# Binding a helix and strand of a rhamnosyl transferase

The surface covered by the binder, on a rhamnosyl transferase from Alphaproteobacteria, consisted mainly of a helix, an exposed strand edge and the short helical turn leading into that strand.

Target sequence: MVDRVQVQGLCRFSFPCTGGFKKYHEDLEERRAALYSPIRLDQRLTWFEHVALPALRAQTDKDFTLHLLLGEDFPQPWRDRLMRLIADLPQIVPVFRAAGDHRSVCREVLWAGRDPQAATVAEFRLDDDDAVAVNYVQSLRRNWPRVRKLVSATGRLALDQGKGMVLEACDTGAIVPHLFLTMCWTPGLALYLRPDDTGTIMDFPHHKIWHRVPFVSLTEQVMFIRGDHATNDARTPWNATAPVANAPGDLGALLKTRFDIDLDAFAMAWQALDHG

Starting 65-residue minibinder: MSEALKKQYEEQRALAEEVAKEFFLTSPEIDEIRIFLYLNDEENPARLIPVGFIFSREDYDDLFN

Modelled complex:
């Protein structure tokens, strides 16, 4: 068998997860109600349509699967809208599950997708308001032979591509891109695993994977976008990390070339929404 | 650091450098690569000792002449 690199990702789309034991039912009902609010769903679908999907559609290497994890109770009419958005992308596979323990559900989905004949599985995660660059899948496949010796020695290896952008949805309605340099932040992070590995990319909070897994960090190309808007579940101040010096002059053009994003169309769609 | 850990460190450094050189030879757009690995303390196997290596292309210019 020639070295097959299987590339698969997981995107949780407003998926309700179980919380702590003493607040289990109360947290879940409150979480579900927040995740499924009409204003929030309109906002998240708009980000997904205009930010995440264009580069997935335009991948230079189309041999990948993105598991789109949804609650069995994901509400209409947003469910039909989401299915229409991904209808032309057979690589995006909707998976409906009852609410459960976050780690267990994610493991089940990723394990079921693994090819036992693959030399390695490259796993990534993608939030519904993030993006990966148009060559992201290609980069994971092309980097395997370069890092294979490390993976053989370590069993697991993360590939961190830590140069990206933050897309800020301002109070004025403007969408402002910012160049951003970091280490071990999703979605610029992938994990090479053996197909029979009992772990997954979802076993690690992205900010803690470097404490648990060996990694290689590359910062040459802009490889990811993170969304920054009012509906982020956890809004970490992105300005807490150093901005990139000597940024390119036209970040809107970079959004088009690296991610196939039409920034004007996104800004118009975002401004048309009811933000509460 | 014990003699066993020093040996592990040198072995891991050599492997990391081999990988970095391959990146530089095959990816002209990469000027710097960072590789982070772990040493295993045999007396305390639950403890992972992090080691980081940073390689710059300019330190390996002879590979390209």
């Amino acid at each position: 068998m020639v070295d097959r690199v299987q590339v698969q990702g997981l995107c949780r789309f407003s998926f309700p997860c179980t919380g702590g034991f003493k607040k289990y039912h109360e947290d879940l009902e409150e979480r579900r109600a927040a995740l499924y609010s009409p204003i929030r769903l309109d906002q998240r679908l708009t980000w997904f349509e205009h930010v995440a999907l264009p580069a997935l559609r335009a991948q230079t290497d189309k041999d990948f699967t993105l598991h789109l994890l949804l609650g069995e109770d994901f509400p209409q009419p947003w469910r039909d809208r989401l299915m229409r958005l991904i209808a032309d992308l057979p690589q995006i596979v909707p998976v409906f599950r009852a609410a459960g323990d976050h780690r267990s559900v994610c493991r089940e989905v990723l394990w079921a997708g693994r090819d036992p004949q693959a030399a390695t599985v490259a796993e990534f995660r993608l939030d519904d308001d993030d993006a990966v660059a148009v060559n992201y899948v290609q980069s994971l496949r092309r980097n395997w032979p370069r890092v294979r010796k490390l993976v053989s020695a370590t069993g697991r290896l993360a590939l961190d591509q830590g140069k990206g952008m933050v897309l800020e949805a301002c109070d004025t309605g403007a969408i402002v891109p910012h160049l951003f340099l970091t280490m071990c932040w999703t979605p610029g992070l992938a994990l090479y695993l053996r197909p029979d590995d009992t772990g997954t990319i979802m076993d690690f909070p992205h900010h803690k994977i470097w404490h648990r897994v060996p990694f290689v960090s590359l910062t040459e190309q802009v490889m990811f976008i993170r969304g920054d808007h009012a509906t982020n579940d956890a809004r970490t101040p992105w300005n807490a990390t150093a901005p990139v010096a000597n940024a390119p002059g036209d970040l809107g053009a970079l959004l088009k070339t690296r991610f196939d994003i039409d920034l004007d169309a996104f800004a118009m769609a975002w401004q048309a929404l009811d933000h509460g | 650091m014990s003699e066993a850990l020093k040996k592990q460190y040198e072995e891991q450094r050599a492997l990391a450098e081999e990988v970095a050189k391959e990146f530089f030879l095959t990816s002209p757009e990469i000027d710097e690569i960072r590789i982070f690995l772990y040493l295993n303390d045999e007396e305390n196997p639950a403890r992972l000792i992090p080691v980081g290596f940073i390689f710059s292309r300019e330190d390996y210019d002879d590979l390209f002449n």

The target helix presented R146, V147, K149 and L150 to the binder's first helix. The target strand, F215 to L218, paired with the binder's first strand and was flanked by W210 to P214 at one end and E220 at the other. Here, residues numbered up to 65 belong to the binder, and higher numbers to the target.

All structures, and all verdicts on whether binding rose, fell or held, came from computation rather than measurement. Each mutant was built from and compared with the reference, the best design up to that point.

## F36Y

F36, in the binder's first strand, lay against target M183 and F215 and shared a backbone hydrogen bond with F215. With tyrosine there, computed binding was about the same, and the reference stood. Y36 kept these contacts, suggesting that the ring did the work and the hydroxyl added little.

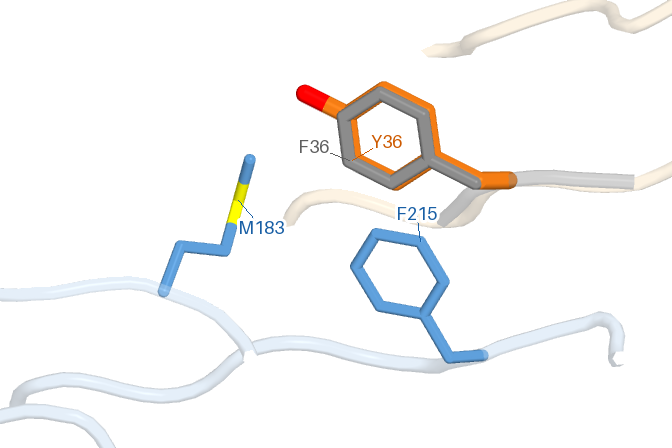
F36Y beside target M183 and F215, with the old side chain in gray, the new one in orange and target residues in blue. Each close-up shows one of several predicted models, with close polar atoms joined by dashes; the text counts only contacts that most of the models share.

## L37I

The next strand residue, L37, rested on target L150. The isoleucine mutant underperformed in silico and was set aside. I37 only grazed L150 and P214, and neighbouring Y38 lost its hydrogen bond to the R212 backbone. Isoleucine branches closer to the main chain than leucine and probably reached L150 less well.

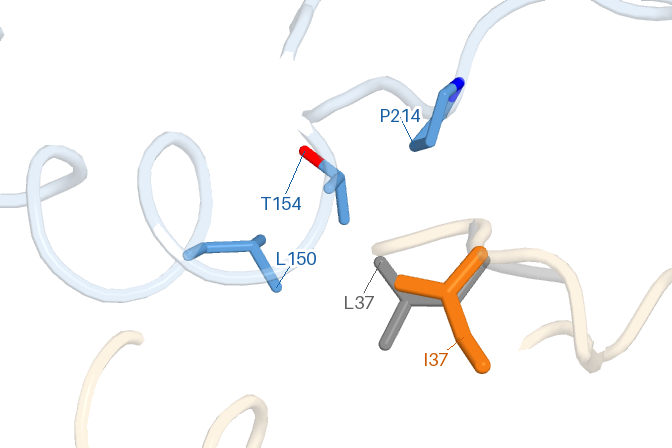
L37I with target L150, T154 and P214.

## R34E

R34, also in the first strand, formed a backbone hydrogen bond with target S217. Reversing its charge weakened the modelled interaction, so arginine stayed. The backbone bond survived, leaving the loss unexplained by contacts. Possibly another negative charge was unwelcome on a strand running toward the target's E220.

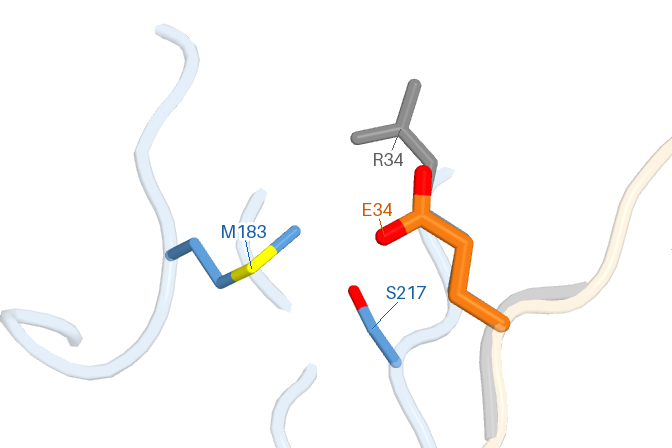
R34E with target M183 and S217.

## R34T

Threonine then replaced the same arginine opposite S217. This mutant was predicted to bind about as well as the reference, which was retained. T34 kept the backbone bond and touched M183, while F36 shifted from M183 to W210. A positive charge therefore seemed dispensable here, at least with a neutral, strand-favoring replacement.

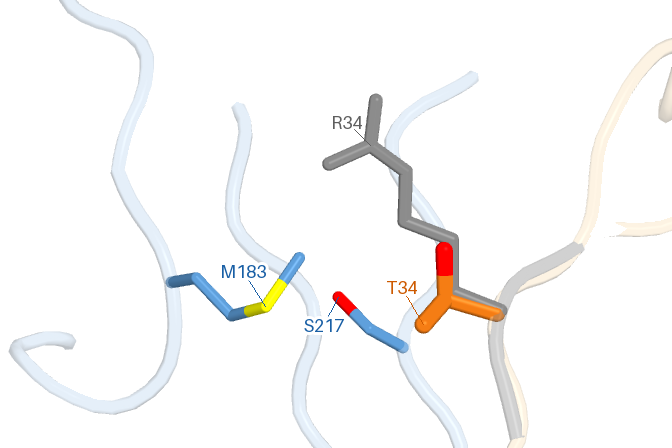
R34T with target M183 and S217.

## E22R and F23Y

In the binder's first helix, E22 only brushed target P145 and R146, whereas F23 nestled among N143, R146, V147, V216 and L218. Computed binding went down for the double mutant, and neither mutation was kept.

R22 lay against R146. Y23 gained a hydrogen bond to N143 but lost V216, and Y38 lost its bond to R212. Two adjacent positive charges, or a hydroxyl in a largely nonpolar site, could each have been responsible.

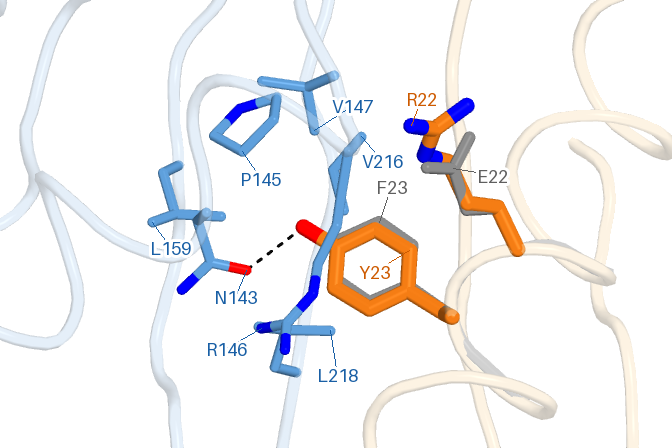
E22R and F23Y with target residues including N143, R146, V147, V216 and L218.

## L48M

L48, in the binder's second strand, made only glancing contact with target R212. Methionine left the modelled interaction essentially unchanged and was not adopted. M48 was just as loosely engaged, as might be expected at the rim of an interface.

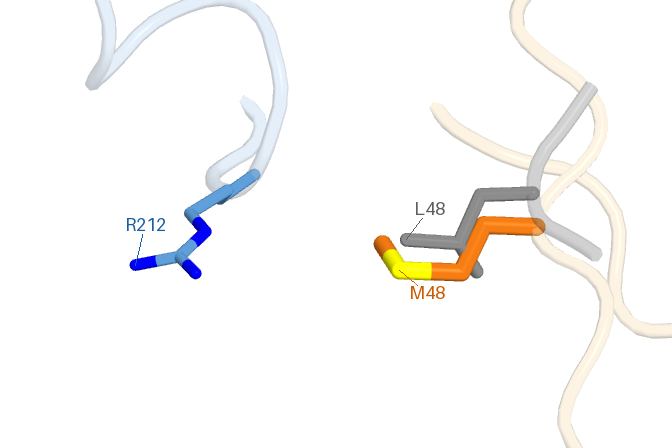
L48M beside target R212.

## D31Q

D31, in the loop before the binder's first strand, sat close to the likewise negative target E220. The glutamine mutant outperformed the reference in silico and took its place. Q31 made no lasting target contact, and Y38 slipped off H211. The gain therefore probably came from relieving charge repulsion.

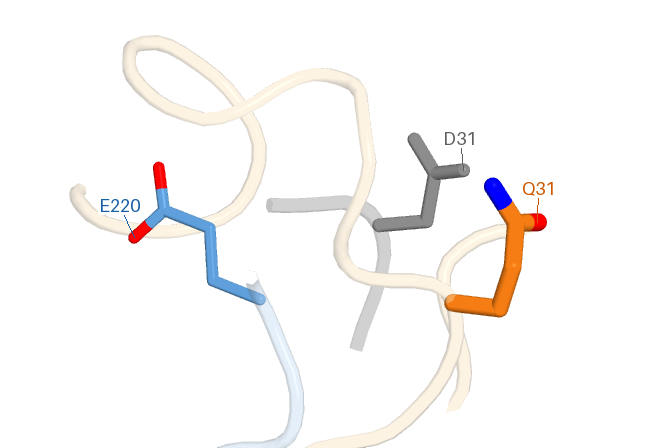
D31Q near target E220.

## E42P and D61E

Neither E42, in a binder loop, nor D61, in its second helix, had a persistent contact with the target. The double mutant was predicted to bind better, and both mutations were carried forward.

The new residues also stayed clear of the target, but Y38 regained H211 and added a hydrogen bond to the V213 backbone. Proline may have stiffened the loop following Y38, and glutamate suits helices better than aspartate, but the two effects could not be separated.

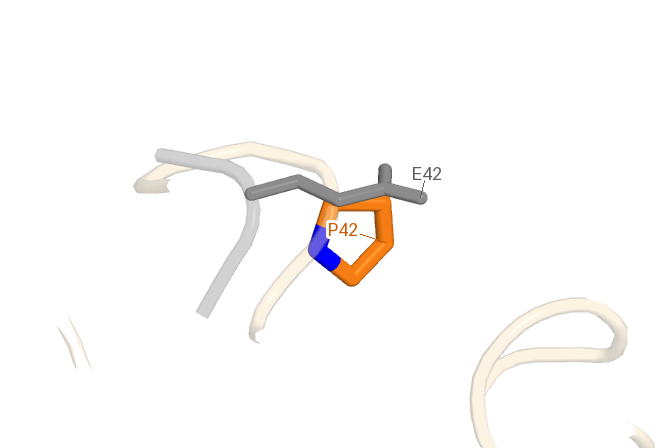
E42P, with no target residue close enough to be drawn.

## Y38Q

Y38, in the first strand, lay along target H211 to P214 and hydrogen-bonded to the backbone from W210 to V213. With glutamine the modelled interaction got stronger, making this mutant the reference.

Q38 kept the same packing partners but bonded only to W210 and V213. Meanwhile binder L37 reached P214, L48 settled against R212, and P50 met W210. A slimmer, flexible amide, able both to donate and to accept hydrogen bonds, apparently satisfied the exposed backbone while letting its neighbours move closer.

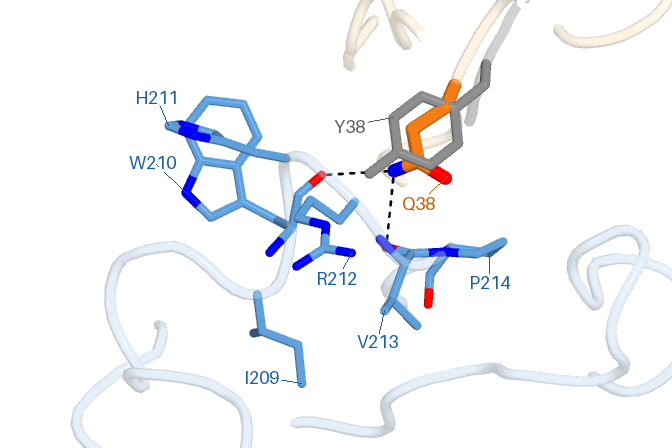
Y38Q with target residues including W210, H211, R212, V213 and P214.

## I33V

I33, early in the first strand, leaned on target L218. Shortening it to valine made no appreciable difference to computed binding, and isoleucine remained. V33 still reached L218, and binder E29 came against E220. A slightly smaller branched side chain seemed sufficient.

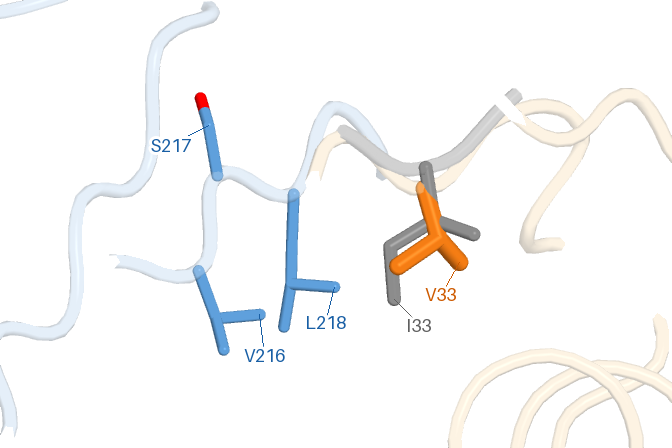
I33V with target V216, S217 and L218.

## F36R and Q38Y

In the reference, F36 touched target M183, W210 and F215, while Q38 bonded to the W210 and V213 backbone. The double mutant was expected to be a much weaker binder and was discarded.

R36 kept only F215, including the backbone bond. Y38 bonded to the backbone from W210 to R212, but the L37–P214 and L48–R212 contacts disappeared. Restoring tyrosine undid the earlier gain, and the size of the drop suggested an added cost from replacing a ring with a charge on a nonpolar patch.

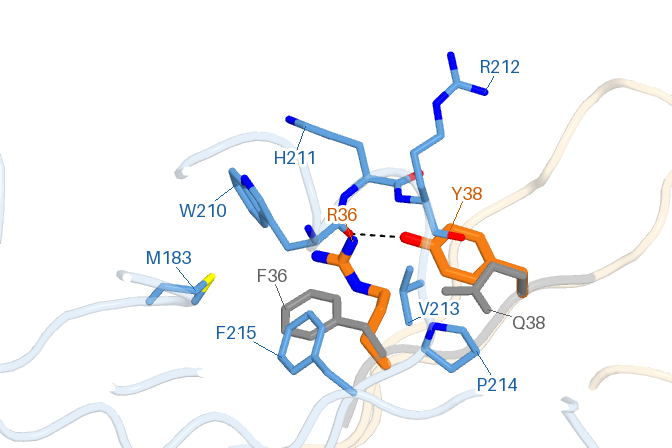
F36R and Q38Y with target M183 and W210 to F215.

## A16R and L37E

A16, in the first helix, scarcely reached target L150, while L37 contacted both L150 and P214. Computed binding fell sharply with the two mutations, so the reference was unchanged.

R16 lay against L150, but E37 held only P214. Binder V19 lost K149 and L150, and E18 no longer packed against K149. Charged groups around a hydrophobic leucine probably disturbed the helix contact, although neither mutation was tested alone.

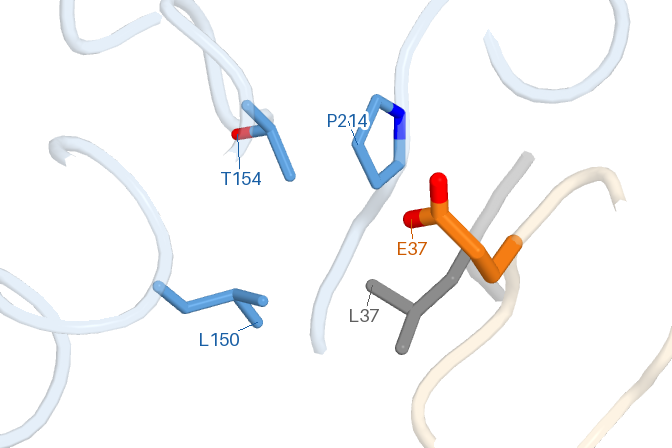
L37E with target L150, T154 and P214.

## I33A and Q38M

This mutant altered both ends of the first strand: I33, which rested on target L218, and Q38, which bonded to W210 and V213. It was predicted to bind worse and was dropped.

A33 only skimmed S217 and L218. M38 still lay along H211 to V213 but lost P214 and both hydrogen bonds. New backbone bonds from binder Q31 and E32 to T219 did not compensate. The shortened side chain, the missing amide or both may have caused the decline.

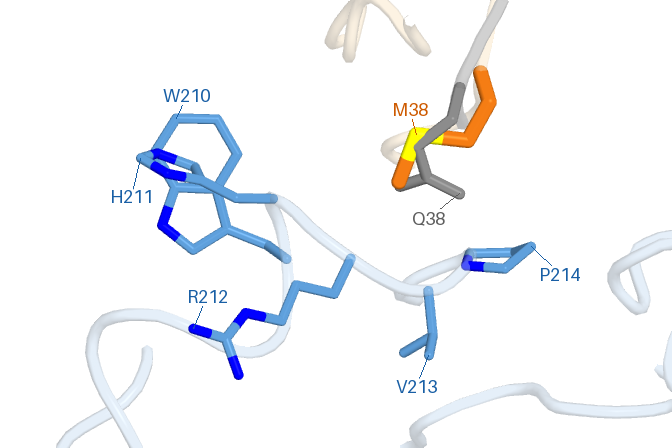
Q38M with target W210 to P214.

## E32L

E32, in the first strand, was in marginal contact with target T219. The leucine mutant performed on a par with the reference in silico and did not replace it. L32 merely brushed S217 and T219, apparently finding little surface to bury.

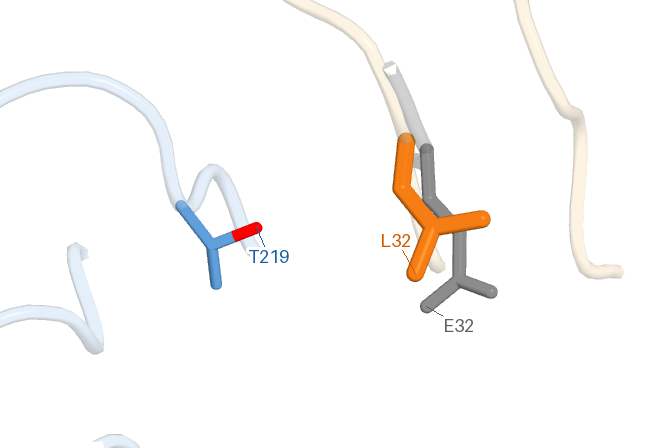
E32L beside target T219.

## R34A and L37F

R34 by now touched target M183 besides pairing with S217, and L37 lay between L150 and P214. The modelled interaction became far weaker in this mutant, which was not retained.

A34 kept the backbone bond but lost M183. F37 touched L150 and T154 but left P214, while binder I35 lost L150, and L15 and V19 lost K149. The larger ring may have pushed its neighbours away, and alanine favors strands poorly; their shares remained unresolved.

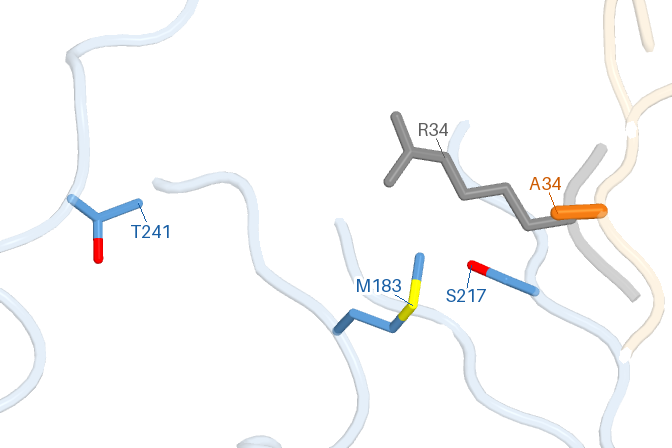
R34A with target M183, S217 and T241.

## The final design

The best design overall was the one reached with Y38Q, which also carried D31Q, E42P and D61E. It was predicted to bind far better than the starting design, with a confidently modelled interface.

Final sequence: MSEALKKQYEEQRALAEEVAKEFFLTSPEIQEIRIFLQLNDPENPARLIPVGFIFSREDYEDLFN

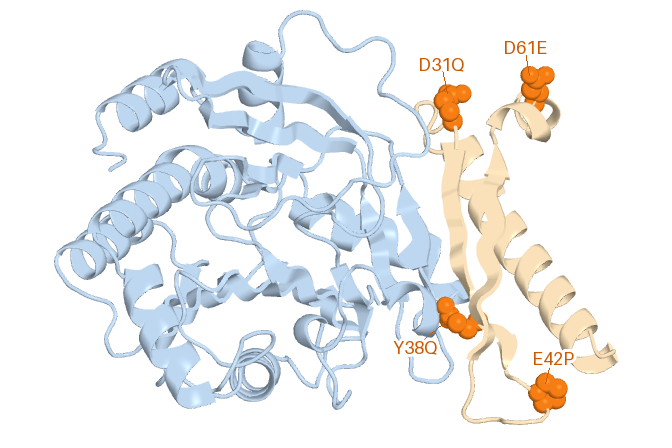
The final complex, with the target in pale blue, the binder in pale orange and side chains that differ from the start as orange spheres.

## What the predictions favored

The predictions favored a binder strand paired through positions 34 and 36 with target S217 and F215, beside a hydrophobic core. Binder L15, V19, I35 and L37 covered L150, while F23 and I33 covered L218. At the edge, E18 formed a salt bridge with K149, and T26 and S27 hydrogen-bonded to R146, though these polar residues were never varied.

The preferred side chains were leucine at 37, an aromatic ring at 36, isoleucine or valine at 33, arginine or threonine at 34, and glutamine at 38 to meet the exposed target backbone. Positions 32 and 48 tolerated the substitutions tried.

The predictions argued against acidic residues at 31, near E220, or at 34, and against reshaping L37. Less certainly, since the evidence came from double mutants, they also disfavored new charges against the nonpolar surfaces around L150 and F215.